# Interface chemistry of a minibinder against a dihydrodipicolinate synthase family protein

The target, a dihydrodipicolinate synthase family protein from Bacilli, has this sequence: MLKEQFHIAVPTAFLEDESVDLDGTINHIRNLYKQGIRSVLVSGTTGEQHSLNLQEKMELLNRLEKEEELINEMEIIFGVSSVRQKKAEELAERIQETKIAGVMLGFPPYILPTQEEAVSYAKSILERSKKPTILYNNPKRTGFDLSVDSILELSKLELVLGIKDAGAKEKS

The starting design is a 68-residue minibinder: MKLYNFSITAKSLGDIAGLFFVVIKKDYSEEEVEKLEKKYLKEAKKIVKKFGGNPDDVKLELTYFEIN

Backbone model:
């Protein structure tokens, strides 16, 4: 499970041609590390103008693995979102092989699902990554709202640590 | 059991660190939650100040779900 409770979402850096700036992204993380931060979210959708595709996510993931001090000393949470289910499953399998400490799982995976499909998708990612997972529900951004019943079902799973919910539901 | 999410924003840090968050799966009393809100807001303000931002623009939003 994760040891750190306070997490900082790091925006992905981009060059002027809109390609991913891997060095810039790592430099942001390293600056946070130098200031005493020990848990970050990378490859998230928060504040992003551009969603990362699978290849971009893989490049960032592989670059993080090369940063031995950061990957060993920090709990890095990696975002799984904005890609089709088969691609997300591939990413999850790669994440399982890494020292990534957790997953932030976004919805929908690509095509707007039913609640049953979203729950099945989440279970598939959990099974493949085998990492502690935070669910991310943001219906204003995605058009999909993970229901209270779906949240309750998923929250019973040991690997589901919590939810970051930007939905408009009653909280009780 | 509750799933708490403390989401914390600071406009002055937009390019450096987008969002701070805490997720907790535990039962707390209302008094304990209030203490946690104060704690996390204070921690976020310290970080914002360290990065040259304005700690006065730090905002906290708490959401939660009850689970069994």
């Amino acid at each position: 499970m994760l040891k750190e409770q306070f997490h900082i979402a790091v925006p992905t850096a981009f060059l002027e041609d809109e390609s991913v700036d891997l060095d810039g992204t790592i430099n942001h993380i390293r600056n946070l590390y130098k200031q005493g931060i020990r848990s970050v979210l990378v490859s998230g959708t928060t504040g992003e103008q551009h969603s990362l595709n699978l290849q971009e996510k893989m490049e960032l993931l592989n670059r993080l693995e090369k940063e031995e001090e950061l990957i060993n000393e920090m709990e890095i949470i990696f975002g799984v979102s904005s890609v089709r289910q088969k691609k997300a499953e591939e990413l999850a399998e790669r994440i399982q092989e890494t020292k990534i400490a957790g997953v932030m799982l976004g919805f929908p995976p690509y095509i707007l699902p039913t609640q049953e499909e979203a729950v099945s998708y989440a279970k598939s990612i959990l099974e493949r990554s085998k990492k502690p997972t935070i669910l991310y529900n943001n219906p204003k951004r995605t058009g999909f709202d993970l229901s209270v019943d779906s949240i309750l079902e998923l929250s019973k799973l040991e690997l589901v640590l919590g939810i970051k919910d930007a939905g408009a539901k009653e909280k009780s | 059991m509750k799933l708490y999410n403390f989401s914390i924003t600071a406009k002055s840090l937009g390019d450096i660190a987008g969002l701070f968050f805490v997720v907790i799966k535990k039962d707390y009393s209302e008094e304990e939650v209030e203490k946690l809100e104060k704690k996390y807001l204070k921690e976020a303000k310290k970080i914002v100040k360290k990065f040259g931002g304005n700690p006065d623009d730090v905002k906290l939003e708490l959401t939660y779900f009850e689970i069994n």

The binder's second strand pairs with the target strand running from His7 to Ala9, while its helix covers target Phe6 and reaches Leu32 and Gln35. Its first and third strands meet the target helix around Ile151 and the target strand containing Ile163 and Lys164. All structures and outcomes here are computed predictions, not laboratory measurements. Each trial modifies the baseline, the best design so far, and is compared with it.

## The strands around target Lys164

Trial 1 makes N5H+F21M+I47V. Binder Asn5 rests on target Lys164, Phe21 sits among target His7, Leu41, Met104 and Lys164, and Ile47 touches target Phe6 and Ile37. The predicted call is worse. The variant cannot be placed reliably on the target, so no contacts explain the result.

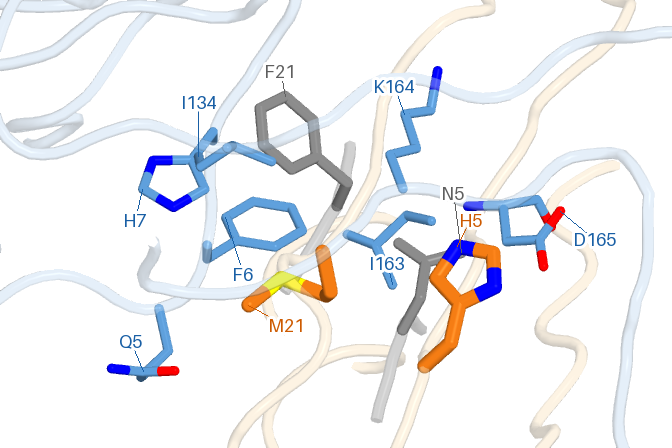
F21M and N5H near target His7, Ile163 and Lys164, with old side chains gray, new ones orange and target residues blue. The close-ups each come from a single predicted structure, whose polar contacts are dashed; the description keeps to bonds found in a majority of the models.

Trial 2 makes S7D, replacing a serine that only grazes target Lys164. Per the model, it probably enhances recognition greatly, and it enters the baseline. Binder Asp7 forms a salt bridge with that lysine, while Leu19 and Thr63 gain contact with target Ala9 and Ala168, respectively. Charge pairing is the likely reason for the gain.

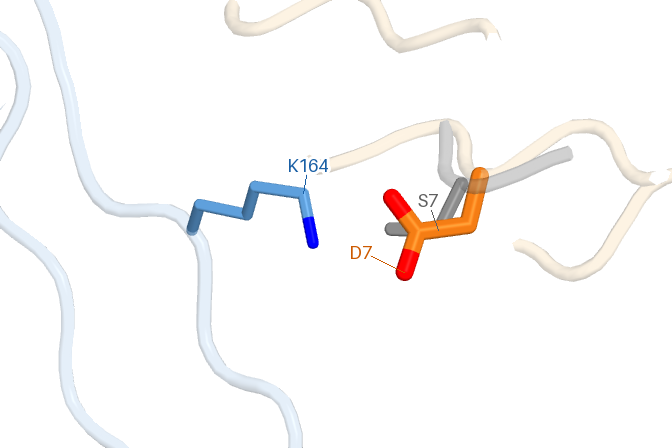
S7D beside target Lys164.

Trial 3 makes I16A+L19Y+Y40K. Binder Ile16 brushes target Pro11, Leu19 pairs with target Ala9, and Tyr40 lies against target Gln5 and Phe6. Predicted affinity decreases, and the baseline stands. Tyr19 adds a hydrogen bond to target Lys164, and the Ala16 backbone one to target His28, but the binder helix loses contacts at target Gln35 and Ile37. Poorer helix seating may outweigh the new bonds.

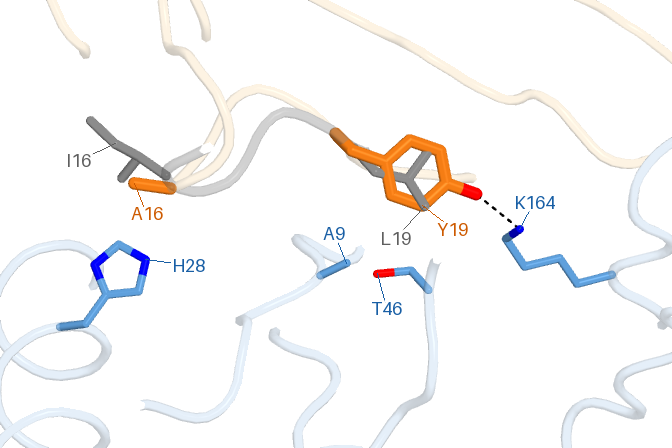
L19Y and I16A with target Ala9, His28 and Lys164.

Trial 4 makes I8E+K25A+F65Y. Binder Ile8 touches target Phe6, Lys25 hydrogen-bonds to the target backbone at Ser155, Leu157 and Val160, and Phe65 contacts target Ile151, Ile163, Asp165 and Lys171. The combination amounts to a large downgrade in predicted binding and is dropped. The binder shifts, Glu8 only skims target Lys164, and Ala25 holds no lasting contact, although Tyr65 bonds to target Asp165. Losing the lysine's bonds or the isoleucine's packing could account for this.

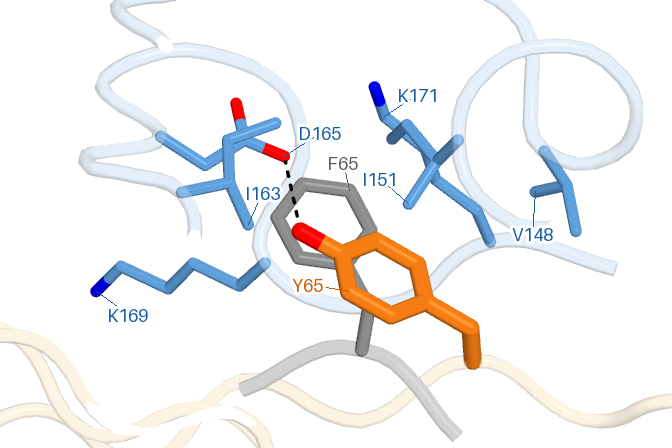
F65Y among target Val148, Ile151, Ile163 and Asp165.

## The binder helix and the flanking contacts

Trial 5 makes Y40F, removing the hydroxyl from the ring beside target Gln5 and Phe6. The computed call is no real difference, so the baseline keeps tyrosine. Binder Phe40 still covers target Phe6 without the Gln5 contact, suggesting that the hydroxyl is dispensable.

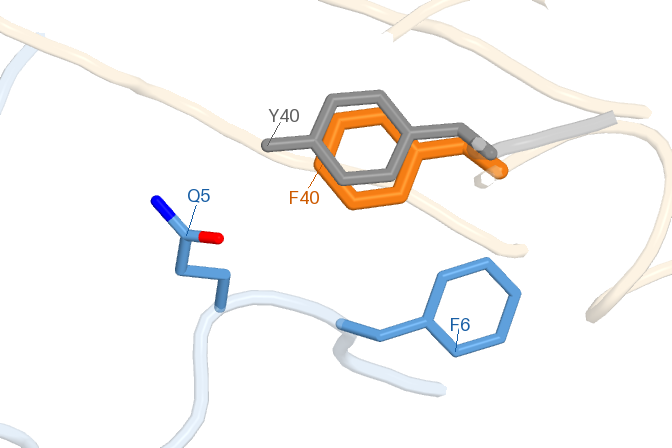
Y40F beside target Gln5 and Phe6.

Trial 6 makes L41I+E43K+F65Y. Binder Leu41 has no regular target partner, Glu43 leans on target Phe6, and Phe65 occupies the patch around target Ile151 and Ile163. Per the model, recognition probably improves, and all three changes are carried forward. Ile41 and Lys43 behave much like their predecessors, while Tyr65 reaches target Val148 and hydrogen-bonds to target Asp165. That bond is conspicuous, but the trial cannot assign it the credit.

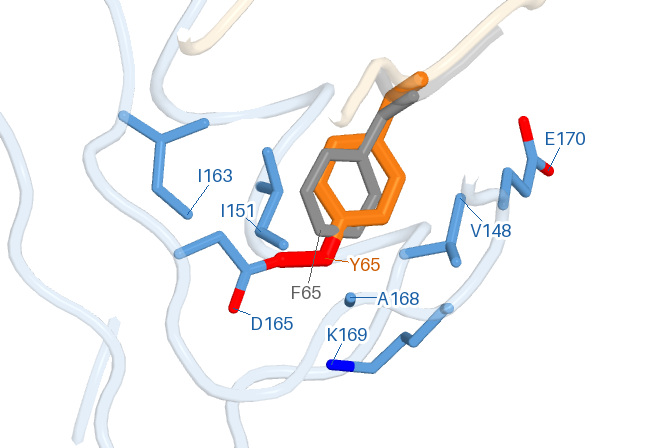
F65Y with target Val148, Ile151, Ile163 and Asp165.

Trial 7 makes L19P+S29T+F51L+I67E. Binder Leu19 pairs with target Ala9, Ser29 lacks a stable contact, Phe51 meets target Leu32 and Gln35, and Ile67 touches target Leu152. Predicted affinity increases, making this the baseline. Pro19 and Leu51 preserve their positions' contacts, Thr29 stays unengaged, and Glu67 adds a salt bridge to target Lys156. Binder Gly18 also gains a backbone bond with target Ala9. Proline can still accept a hydrogen bond through its carbonyl and may steady the strand, although its contribution is not isolated.

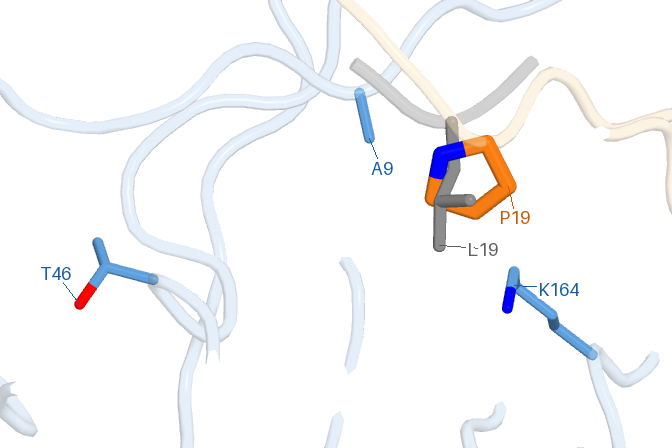
L19P near target Ala9, Thr46 and Lys164.

Trial 8 makes Y40A, where the tyrosine bonds to target Gln5 and covers Phe6. This is a large downgrade in modelled binding, and tyrosine stays. Binder Ala40 scarcely reaches target Phe6, and some distant contacts also disappear. Since phenylalanine is tolerated here in trial 5, the bulk of the ring is probably what matters.

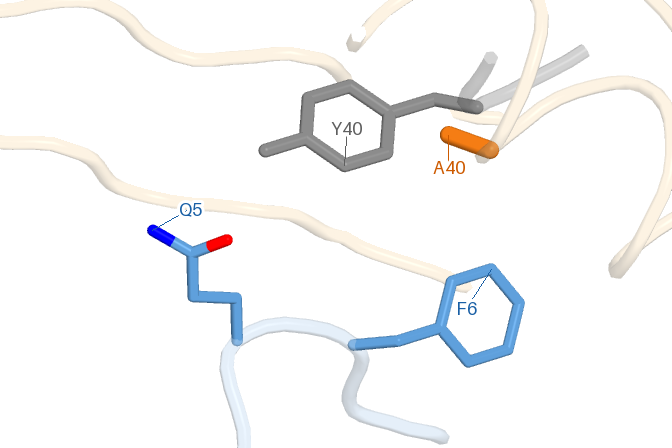
Y40A beside target Gln5 and Phe6.

Trial 9 makes N5S+G18P+Y40F+L51F. Binder Asn5 touches target Ile163 and Lys164 and bonds to the Asp165 backbone, while Gly18 pairs with target Ala9. Tyr40 meets target Gln5 and Phe6, and Leu51 target Leu32 and Gln35. The predicted call is far worse, leaving the baseline unchanged. Both phenylalanines retain packing, but Ser5 bonds to the backbone of target Ile163 instead, and Pro18 loses the Ala9 bond. Proline's lack of an amide hydrogen plausibly contributes.

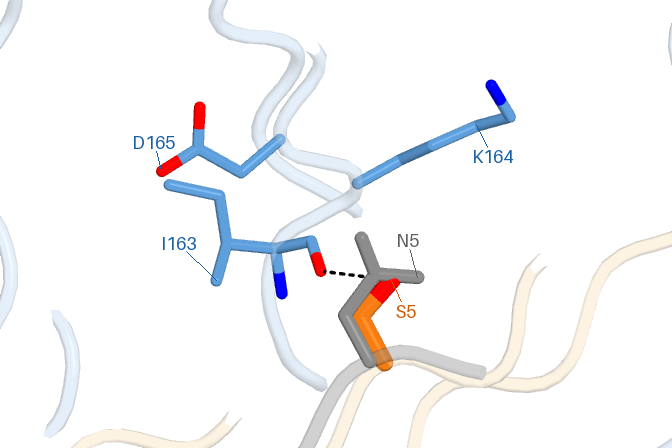
N5S alongside target Ile163, Lys164 and Asp165.

Trial 10 makes F20P+K43E+L51F+E66L. Binder Phe20 contacts target Phe6 and Ile8, Lys43 touches target Phe6, Leu51 meets target Leu32 and Gln35, and Glu66 grazes target Leu152. Per the model, recognition probably suffers greatly, and nothing is retained. Pro20 and Phe51 keep the same partners, Glu43 has little contact, and Leu66 packs against the target helix. Binder Pro19, however, loses its bond to target Ala9, so consecutive prolines may distort the paired strand.

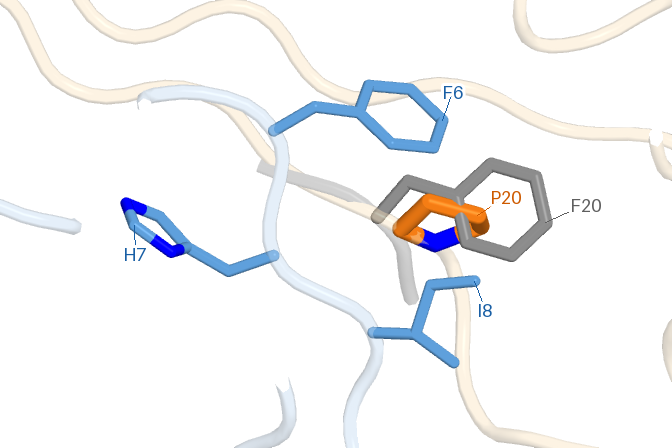
F20P against target Phe6, His7 and Ile8.

## The target helix from Val148 to Lys156

Trial 11 makes E67Q, neutralizing the glutamate that touches target Leu152 and pairs with Lys156. Predicted affinity is roughly maintained, and the baseline keeps glutamate. Binder Gln67 loses the salt bridge and only brushes target Leu152. This terminal ion pair therefore seems to contribute little.

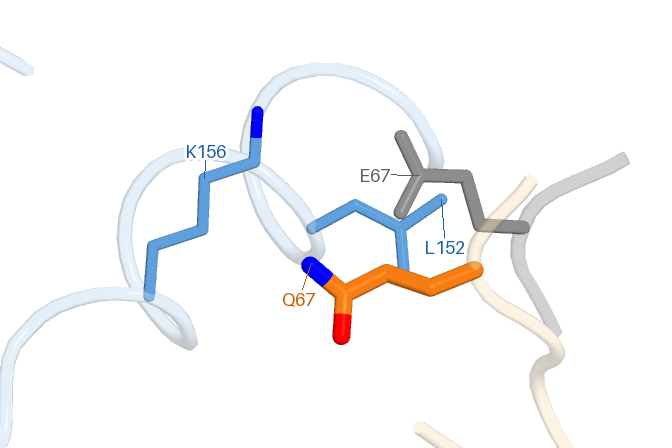
E67Q near target Leu152 and Lys156.

Trial 12 makes Y65F, where the tyrosine lies on target Val148, Ile151 and Ile163 and bonds to Asp165. The change is essentially neutral for predicted binding and is not adopted. Binder Phe65 keeps the packing without the hydrogen bond. The ring appears sufficient, which casts doubt on the hydroxyl as the source of the gain in trial 6.

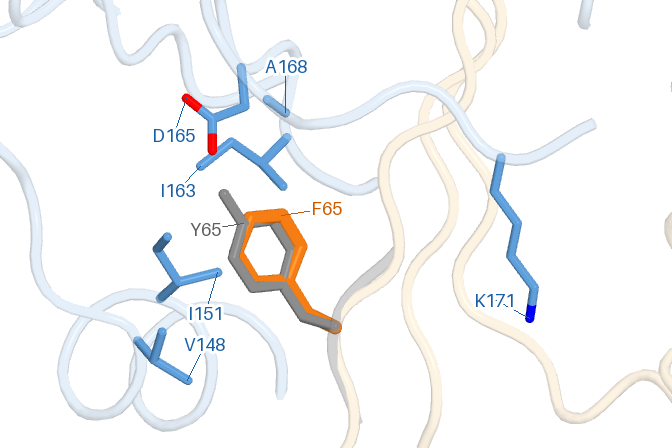
Y65F among target Val148, Ile151, Ile163 and Asp165.

Trial 13 makes L3F+G18E+K43Q. Binder Leu3 touches target Ser155, Gly18 pairs with target Ala9, and Lys43 rests on target Phe6. The computed call is far worse, and the baseline holds. Each replacement keeps those contacts, but binder Met1 leaves target Leu152 and Ser155, and Asn5 leaves target Lys164. The contacts do not reveal which change is responsible.

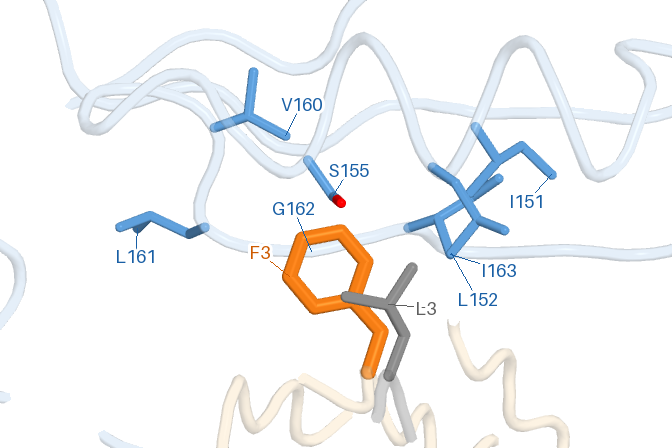
L3F near target Ile151, Leu152, Ser155 and Ile163.

Trial 14 makes A17V+G18W+Y65W+E66V. Binder Ala17 skims target Ile8 and Ala9, Gly18 pairs with target Ala9, Tyr65 covers the target Ile151 patch and bonds to Asp165, and Glu66 grazes target Leu152. Per the model, the set probably impairs recognition severely, and it is discarded. The valines make only glancing contact, Trp18 loses the backbone pairing, and Trp65 exchanges target Val148 for Lys171 and forfeits the hydrogen bond. Tryptophan may be too bulky at either position.

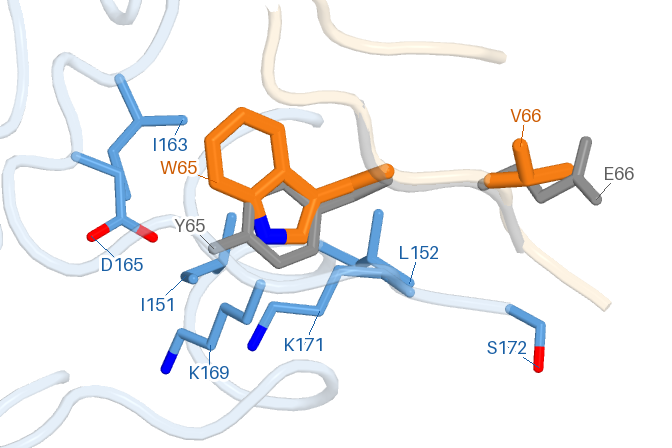
Y65W and E66V with target Ile151, Leu152, Asp165 and Lys171.

## The paired strand and its neighbours

Trial 15 makes F21L+V23I+K25R+T63G. Binder Phe21 pairs with target His7 and reaches Leu41 and Met104, while Val23 contacts target Ile134 and Leu161 through Lys164. Lys25 bonds to the target backbone around Leu157, and Thr63 brushes target Ala168. Predicted affinity falls sharply, so the baseline remains. Leu21, Ile23 and Arg25 make only marginal contacts, and Gly63 has none that persists. Since the first three changes preserve hydrophobicity or charge, shape may be critical here, though glycine could also loosen the binder's sheet.

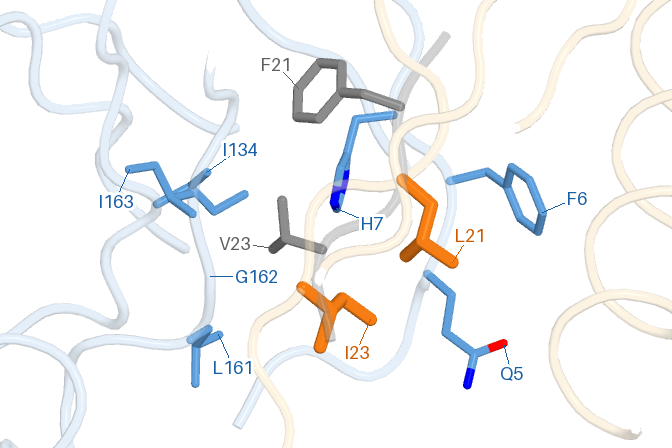
F21L and V23I near target His7, Ile134, Leu161 and Ile163.

Trial 16 makes N5V+D7S+L51F+E67I. Binder Asn5 bonds to the backbone of target Asp165, Asp7 and Glu67 pair with target Lys164 and Lys156, respectively, and Leu51 meets target Leu32 and Gln35. The result is a large downgrade in expected binding and is set aside. No dependable bound structure emerges. Trial 2 makes the loss of Asp7 a likely contributor, without excluding the other changes.

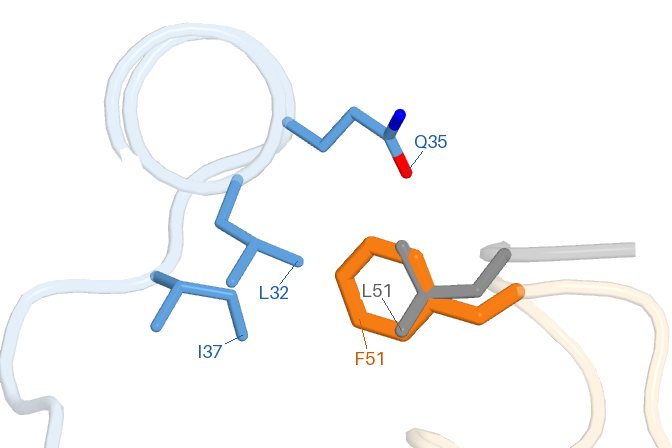
L51F near target Leu32, Gln35 and Ile37.

Trial 17 makes N5D+P19F+F20N+V22L. Binder Asn5 lies along target Ile163 to Asp165, Pro19 pairs with target Ala9, Phe20 covers target Phe6 and Ile8, and Val22 touches target Gln5 and Phe6. The predicted call is far worse, and the changes are dropped. Asp5 keeps its backbone bond, and Leu22 has little contact. Phe19 takes over Phe20's former partners, while Asn20 bonds to target His7 and Lys164. This suggests that the strand slips by one residue into a less favorable register.

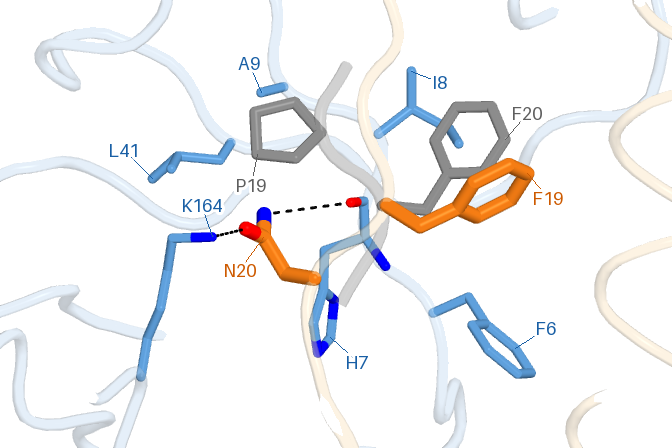
F20N and P19F with target Phe6, His7, Ile8 and Lys164.

Trial 18 makes L3S+F21M+K25Y+Y65K. Binder Leu3 touches target Ser155, Phe21 sits against target Leu41 and Met104, Lys25 bonds to the target backbone around Leu157, and Tyr65 covers the target Ile151 patch. Per the model, recognition is probably much impaired, and the baseline is kept. The binder's placement is too uncertain to interpret, though removing both rings and Lys25 together plausibly costs several anchors.

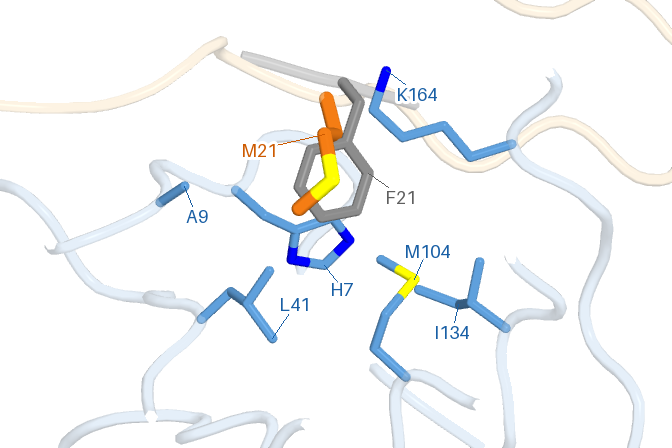
F21M among target His7, Leu41, Met104 and Lys164.

## The interface as a whole

The best design comes from trial 7 and carries S7D+L19P+S29T+L41I+E43K+F51L+F65Y+I67E. It is predicted to bind far better than the starting design, with a confidently modelled interface.

Its sequence is: MKLYNFDITAKSLGDIAGPFFVVIKKDYTEEEVEKLEKKYIKKAKKIVKKLGGNPDDVKLELTYYEEN

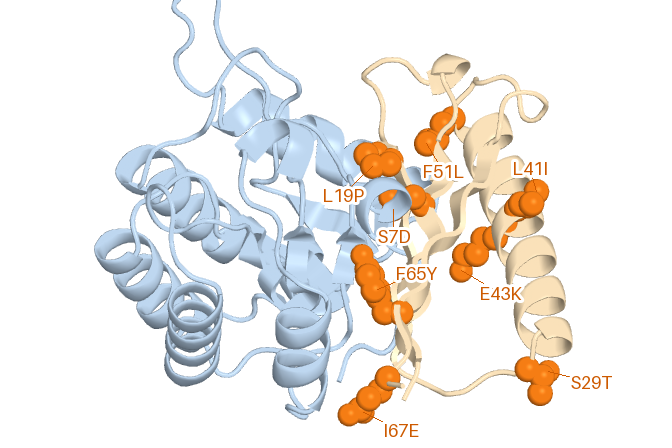
The final complex, with the target pale blue, the binder pale orange and side chains that differ from the start as orange spheres.

The predictions favor a binder strand held in register with target His7 and Ala9, together with an aspartate at binder position 7 facing target Lys164, the only gain traced to a single change. They also favor aromatic rings at binder position 40, over target Phe6, and position 65, over target Val148, Ile151 and Ile163. Tyrosine or phenylalanine serves at either, and the charge at binder position 67 appears optional.

On the weaker evidence of combined changes, the predictions favor keeping binder Asn5 and Lys25 for hydrogen bonds to the target backbone, Gly18 for strand pairing, and Phe20, Phe21 and Val23 for closely fitted hydrophobic packing. Proline is accommodated at position 19, whereas variants with proline at 18 or 20 fare poorly, as do all those replacing Gly18 or Phe21. The predictions thus argue against reshaping this strand, removing Asp7 or trimming away the ring at position 40.